# Mutations in a minibinder against a Nocardia cyriacigeorgica ATP-binding protein

The target was an ATP-binding protein from Nocardia cyriacigeorgica.

Target sequence: MDPGSESTSIAPAAVSLGLPAGPDAAATLQTIAETVAVTEAFGHDDVDAIGLVVNEMTTELVGSAEDEAVVHCEITSSASVVHVQLGAATRSVPGKGSHDLDWQIVYALAPSATVSSRPDSTGDGFWTQMQFRWDRGRCGTRGAHALREVTGAGKGFTSAA

Starting binder: MKTDEEKVRELLKEFDEVVEEYEEALERNPDMSLDEKYSYLRRMLYLIHNIKQLIRFGDISEELREEFRDLLDERIPIFVEFFEEVEEEEARQ

Structure prediction before any mutation:
């Protein structure tokens, strides 16, 4: 239909969707995030960790969600990082009170994780957003990566065929 | 054939077994690699996650949900302490 879109049609891998805040939301978003990471060729351990963080965050968001809420999810990715952003209308602010143990898990796995809530326009609830970044190789390879940087720079591109 | 209640009890037992395996492995090899330590931690986290899913969404009475949540809450700090120890070790390297 529109020929002008062809010139820059290669976008960063981005997935944007909404789904009901119900019992299937966490598993569905976990699968989608894992698929995005696999498509970017992240290692098996990174893919598993990304999926688990997404599932934990979605579970907490759904637990605070208003009746009939939609969980909005945006995942962007590159060869080096996956970024996940979730949002939903909630009746309370997640991560307060008796649920702080669950947030300890999320924060331990993904220190970049944040959650924020602002009162919605009606004043009866909140708009809650959550996000995290996951760098390639974060799971179990940071020390090895640092050592490789000392030794790995000399090869160039001679055998990339 | 397994009910959701039976699954939760099985996963709680499996979490305890993984913790025991980790502690025994650490005693036998104090120089265990970070990769191997993270492998144990990932198994623990996967179990915590699955238990939470069953408690929230499973066909389980509300009375049992509270009991199972309490049992899970006893275990989460164990995982967090192990994870923080490994993260501190990694930061020193």
């Amino acid at each position: 239909m529109d020929p002008g879109s062809e010139s820059t049609s290669i976008a960063p891998a981005a997935v944007s969707l909404g789904l009901p805040a119900g019992p299937d939301a966490a598993a569905t978003l976990q699968t989608i995030a894992e698929t995005v990471a696999v498509t970017e060729a992240f290692g098996h351990d990174d893919v598993d960790a990304i999926g688990l963080v997404v599932n934990e965050m979605t579970t907490e968001l759904v637990g605070s969600a208003e009746d009939e809420a939609v969980v909005h999810c945006e995942i962007t990715s590159s060869a080096s990082v996956v970024h996940v952003q979730l949002g939903a209308a909630t009746r309370s602010v997640p991560g307060k009170g008796s649920h702080d143990l669950d947030w300890q898990i999320v924060y331990a796995l993904a220190p970049s994780a944040t959650v924020s809530s602002r009162p919605d326009s009606t004043g009866d609830g909140f708009w809650t957003q959550m996000q995290f970044r996951w760098d390639r190789g974060r799971c179990g390879t940071r020390g090895a990566h640092a050592l490789r940087e000392v030794t790995g720079a000399g090869k160039g591109f001679t055998s990339a065929a | 054939m397994k009910t959701d209640e039976e699954k939760v009890r099985e996963l709680l037992k499996e979490f305890d077994e993984v913790v025991e395996e980790y502690e025994e492995a650490l005693e036998r090899n104090p120089d265990m690699s970070l990769d191997e330590k993270y492998s144990y931690l990932r198994r623990m986290l996967y179990l915590i996650h699955n238990i939470k899913q069953l408690i929230r969404f499973g066909d389980i009475s509300e009375e049992l949900r509270e009991e199972f949540r309490d049992l899970l809450d006893e275990r989460i700090p164990i995982f967090v302490e192990f994870f923080e120890e490994v993260e501190e070790e990694e930061a020193r390297q």

All structures and effects described here were computed, and none came from a binding measurement.

## H49Y/E90S

The binder mutations H49Y/E90S reduced predicted binding relative to the starting design, which remained the parent. H49, in helix 2, had rested against target L52 and N55, and E90, in helix 3, against target R142. The mutant could not be placed reliably on the target, so crowding by the larger tyrosine was only a possible explanation.

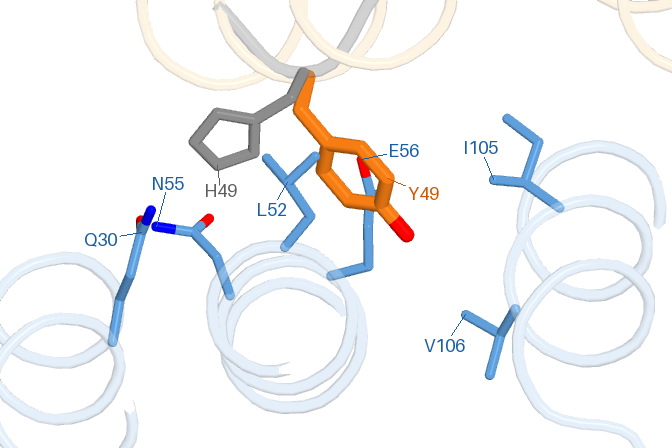
H49Y overlaid on the parent's pose near target L52, N55 and E56, with the old side chain gray, the new one orange and target residues blue. Only one of the repeated predictions is pictured each time, with dashes for its possible hydrogen bonds; only those that persist from model to model count as bonds in the text.

## L45G/Y46D

The modelled interaction got weaker with L45G/Y46D. In helix 2 of the parent, L45 lay against target L52 and L109, while Y46 had no consistent partner. No dependable binding mode emerged. Glycine removed a hydrophobic side chain and may have loosened the helix, although its effect could not be separated from that of the aspartate.

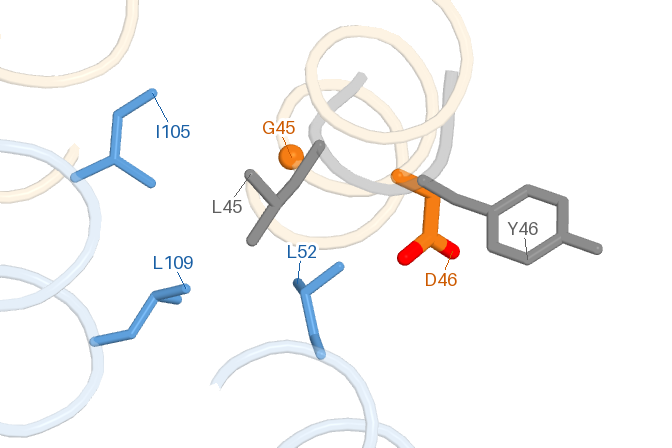
L45G/Y46D with target L52, I105 and L109.

## R42L/V80L

R42L/V80L greatly improved predicted binding and became the parent. In helix 2, L42 kept contact with target D45 without the arginine's salt bridge. In helix 3, L80 reached target Q104 as well as I105, the valine's partner. The binder shifted, gaining a hydrogen bond from D35 to the backbone of target T141 and contact between P77 and target L101. Better nonpolar packing may have outweighed the lost charge pair, but neither mutation was tested alone.

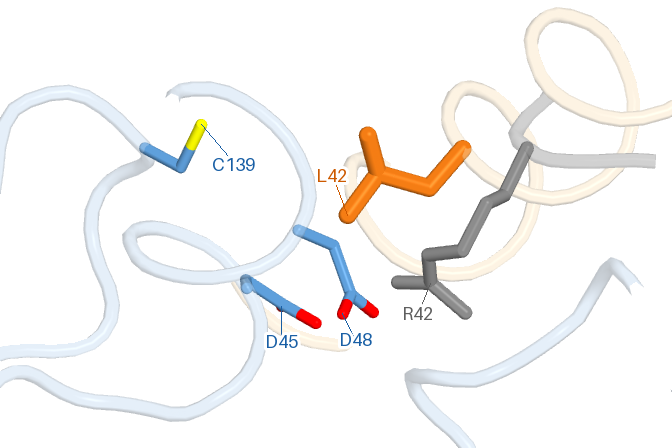
R42L with target D45, D48 and C139.

## R56S/E90Y

The R56S/E90Y mutant came out far behind in the prediction. R56 in helix 2 had leaned on target T59, and E90 had only grazed the target loop around R138; neither replacement found a steady partner. The binder moved, bringing L42 and Y46 against target L147 and V150 but breaking the hydrogen bond from D35 to target T141. The long arginine may have helped position helix 2.

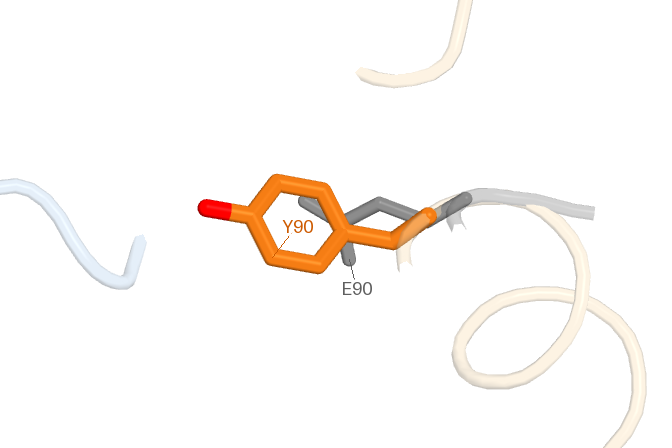
E90Y, with the parent overlaid on the mutant's pose and no target residue near enough to draw.

## Y38D/K52Y

Y38D/K52Y was predicted to weaken binding severely. Along helix 2, Y38 had contacted target C139 and G140, and K52 had formed salt bridges with target E56 and D102. The mutant gave no trustworthy complex. Losing the ring beside the loop, the positive charge beside the acidic residues, or both was the likely cause.

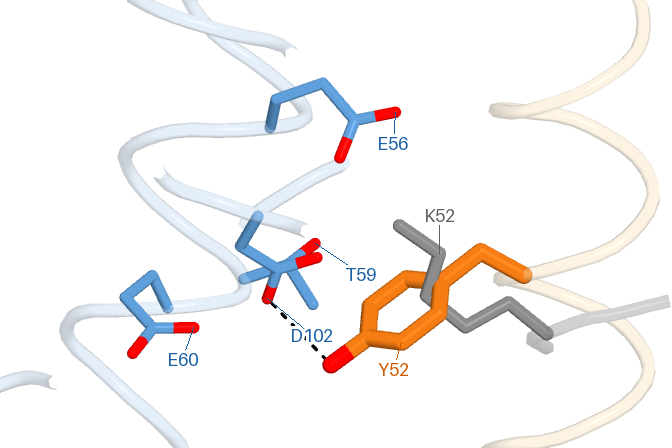
K52Y with target E56, T59, E60 and D102.

## S39E/I76V

The modelled interface deteriorated sharply with S39E/I76V. S39 in helix 2 had only brushed target D45, whereas E39 formed a salt bridge with target R142. V76 in helix 3 retained the isoleucine's partners, target L101 and I105. As the binder shifted, D35 met target R142 and lost its hydrogen bond to target T141. The new charge pair apparently did not compensate for the rearrangement or the smaller side chain at 76.

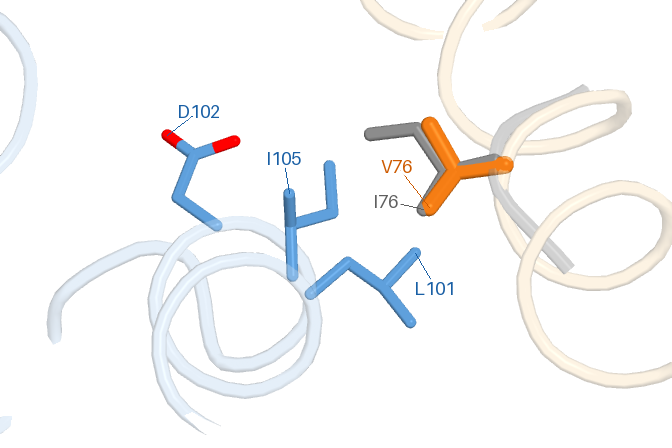
I76V with target L101, D102 and I105.

## D35M/L42D

Predicted binding was greatly reduced by D35M/L42D. D35 in helix 2 had sat against target G140 and T141, hydrogen bonding to the latter's backbone; methionine contacted target G143 instead. D42 gave up the leucine's contact with target D45 and only skimmed target R142. The displaced binder also lost the salt bridge from E87 to target R138. Repulsion between D42 and the target's acidic D45 may have contributed.

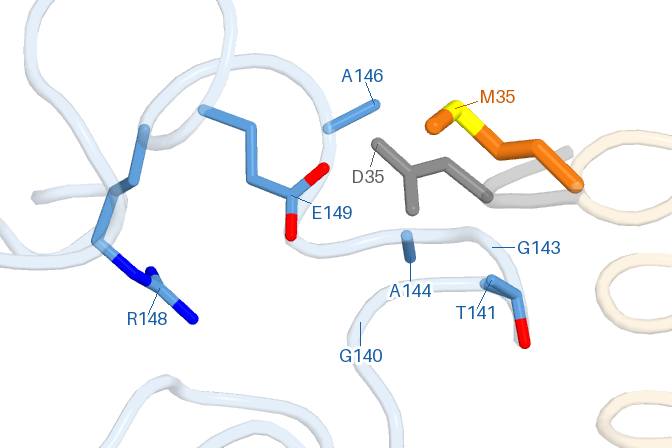
D35M with target G140, T141, G143 and nearby residues.

## R69K

The single mutation R69K made the modelled interaction much weaker. R69 in helix 3 had formed a salt bridge with target D102, but lysine made no lasting contact and the binder changed position. Positive charge alone was therefore insufficient, suggesting that the site needed arginine's reach or its broad, hydrogen-bonding guanidinium group.

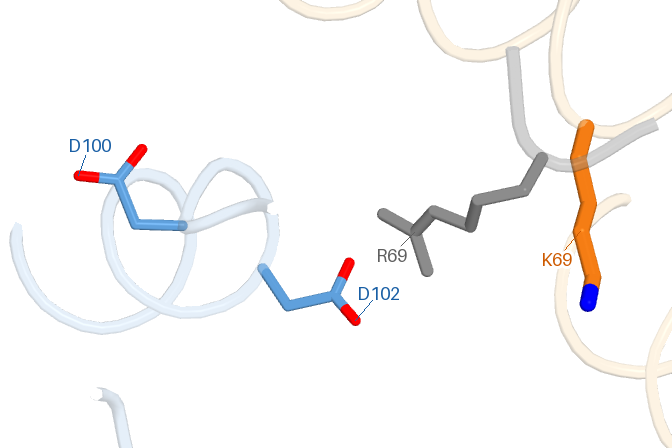
R69K with target D100 and D102.

## E14R/Y46T

E14R/Y46T came out behind the parent in the prediction. Position 14, in helix 1, made no regular target contact with either side chain. In this parent, Y46 hydrogen bonded to target D48 and lay against both it and target L52. Threonine scarcely reached L52, and the binder shifted. Loss of the tyrosine was the more plausible cause, though it was not isolated.

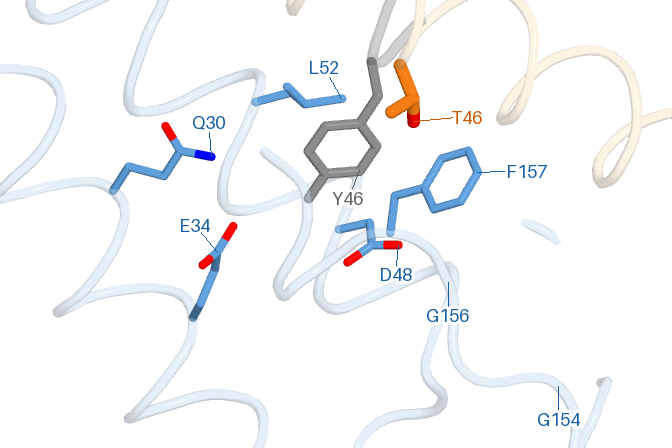
Y46T with target D48, L52 and surrounding residues.

## F79W

F79W was predicted to strengthen binding and was carried forward. F79 in helix 3 had made only marginal contact with target I105, whereas tryptophan settled against target I105 and L109. The larger ring probably filled spare room over this hydrophobic patch, and the other contacts stayed as they were.

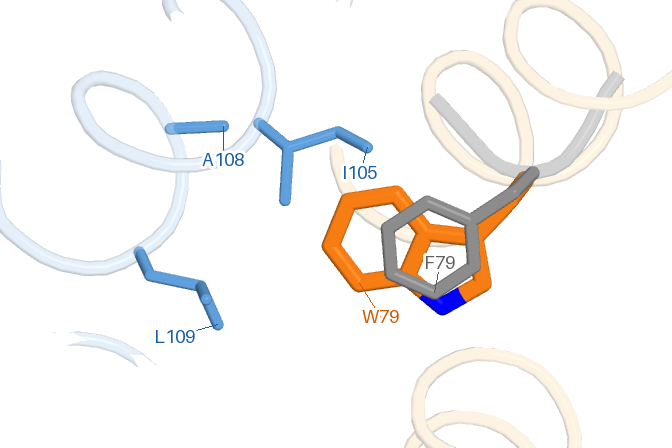
F79W with target I105, A108 and L109.

## K52W/L80Q

With K52W/L80Q, the modelled interaction got far weaker. The parent's K52 paired with target E56 and D102, and its L80 lay against target Q104 and I105. The mutant had no reliable docked arrangement. As with K52Y, an aromatic ring could not supply the lysine's charge, but polar glutamine may also have fitted poorly beside target I105.

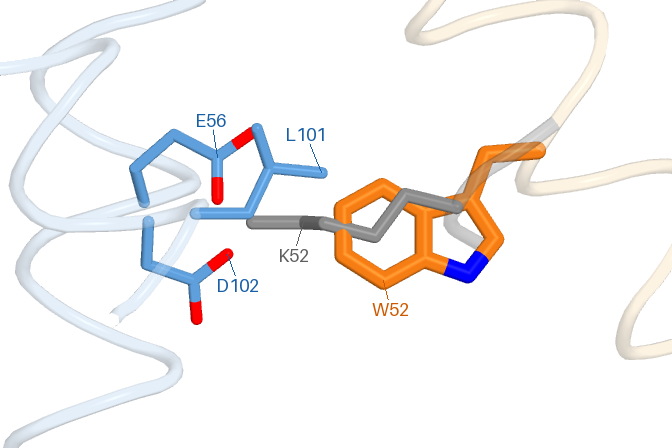
K52W with target E56, L101 and D102.

## S39I/D73T

S39I/D73T strongly reduced predicted binding. S39 had been in slight contact with target D45, and D73 in helix 3 had rested on target L101. The mutant's placement was uncertain, and these modest contacts did not explain so large a loss.

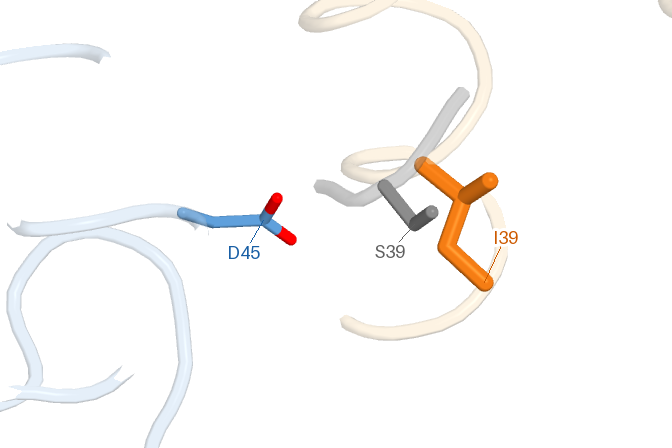
S39I overlaid on the parent's pose beside target D45.

## D73V/F83D

The prediction put D73V/F83D far behind the parent. F83 in helix 3 had covered target A108 and L109, whereas aspartate only grazed target Y107. V73 kept little of the contact with target L101. The binder rearranged, bringing I48 onto target I105 but separating L45 from target L52. A carboxylate was probably ill suited to the nonpolar surface under F83, although D73V may have shared responsibility.

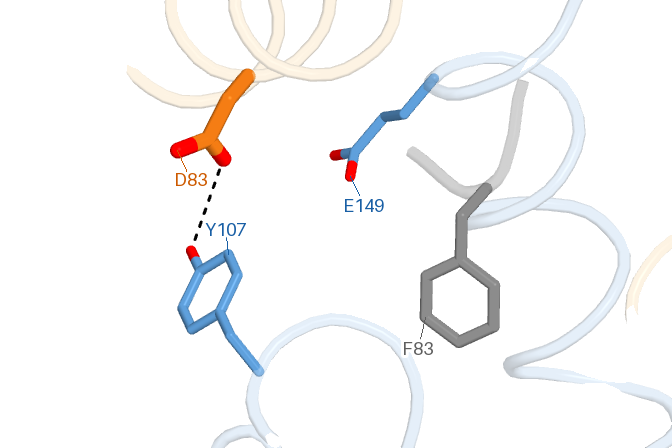
F83D with target Y107 and E149, the parent overlaid on the mutant's pose.

## L80F

L80F alone caused the modelled interface to deteriorate greatly. Phenylalanine contacted target A108 in place of the leucine's partners, target Q104 and I105. In the altered pose, R69 lost its contact with target H99 and its salt bridge with target D102, and D73 left target L101. The ring seemed too bulky for a site that had accommodated valine and leucine.

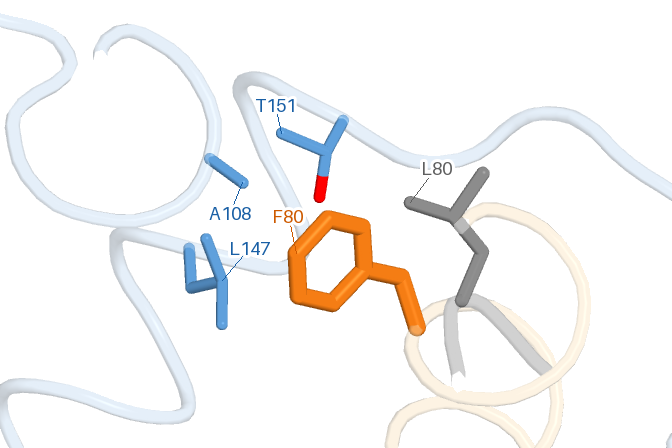
L80F with target A108, L147 and T151, the parent overlaid on the mutant's pose.

## Y38R

Y38R was predicted to weaken binding substantially. Like the parent's tyrosine, arginine hydrogen bonded to the backbone of target R138 and contacted target C139, but it also placed a positive charge next to that of R138. The binder shifted and gained loop contacts through D35, while L45 left target L52 and R69 lost its salt bridge with target D102. Charge repulsion may have driven the move.

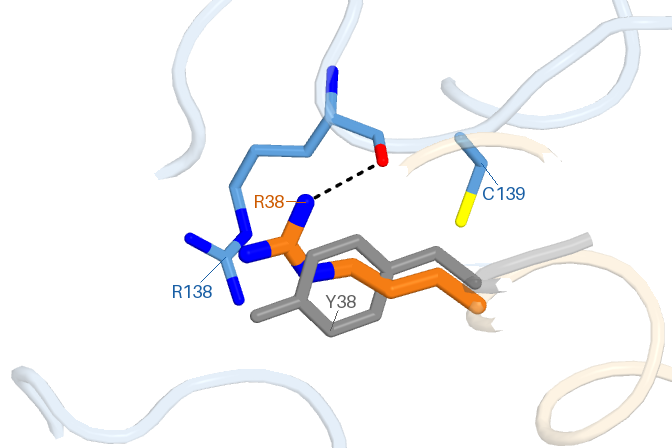
Y38R with target R138 and C139, the parent overlaid on the mutant's pose.

## Y38F/L45V

The modelled interface improved with Y38F/L45V, which became the parent. F38 stayed against target C139 without the hydrogen bond to target R138, and V45 kept target L52 but no longer reached L109. Elsewhere, H49 gained contact with target E56, and W79 with target A108. The slightly smaller side chains may have let the helices seat more closely, though neither mutation could be credited separately.

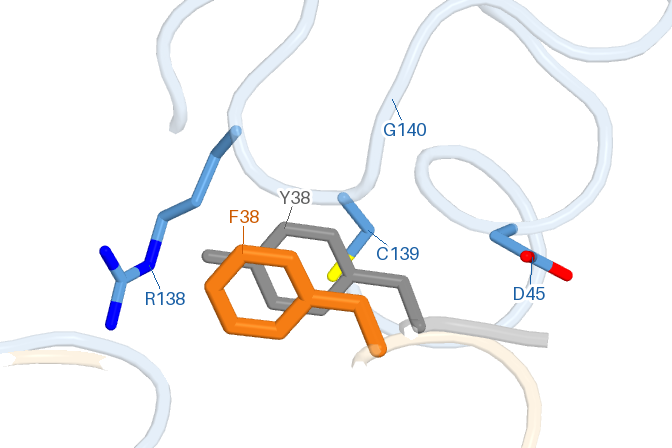
Y38F with target D45, R138, C139 and G140.

## E36R/Q53M

Predicted binding was essentially unchanged by E36R/Q53M, both in helix 2, and the parent was retained. Position 36 had no stable target contact before or after. M53 exchanged the glutamine's hydrogen bond to target N55 for packing against target T59, while H49 picked up a hydrogen bond to N55. These changes may have offset one another.

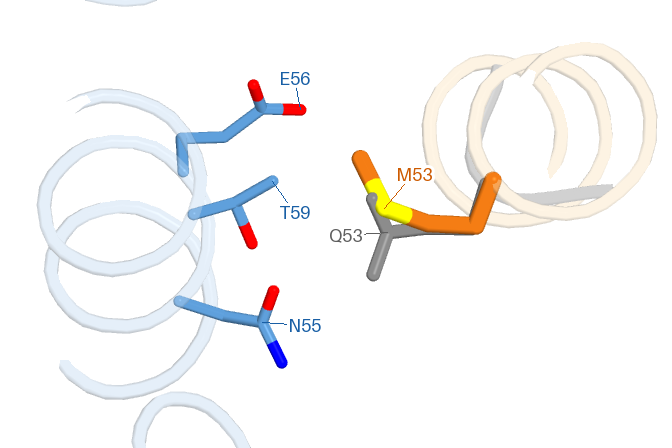
Q53M with target N55, E56 and T59.

## Y38F/R42L/L45V/F79W/V80L

The best design combined R42L/V80L, F79W and Y38F/L45V. It came out far ahead of the starting binder in the prediction, and its interface was modelled with confidence.

Final binder: MKTDEEKVRELLKEFDEVVEEYEEALERNPDMSLDEKFSYLLRMVYLIHNIKQLIRFGDISEELREEFRDLLDERIPIWLEFFEEVEEEEARQ

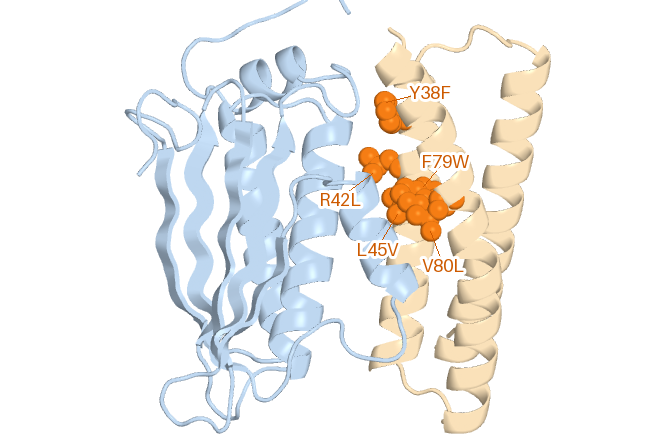
The final complex, with the target pale blue, the binder pale orange and side chains that differ from the start as orange spheres.

## What the predictions favored

The predictions favored a hydrophobic face on binder helices 2 and 3, fitted to target L52, L101, I105, A108 and L109. In helix 3 this meant isoleucine at 76, large aromatic residues at 79 and 83, and leucine at 80, beside target Q104. In helix 2 it meant aliphatic residues at 42 and 45, tyrosine at 46 against target D48 and L52, and an uncharged ring at 38 against target C139.

Polar contacts bordered this face. The preferred binder kept K52 between target E56 and D102, and specifically arginine at 69 to reach target D102. It also retained D35 and S39 beside the target loop, H49 and Q53 near target N55, and salt bridges from R56 to target E60 and from E87 to target R138, although their individual contributions were not isolated.

The clearest things to avoid, each predicted to weaken binding on its own, were arginine at 38, lysine at 69 and phenylalanine at 80. Paired mutations argued less directly against aspartate at 38, 42, 46 or 83, glycine at 45, and aromatic residues at 52.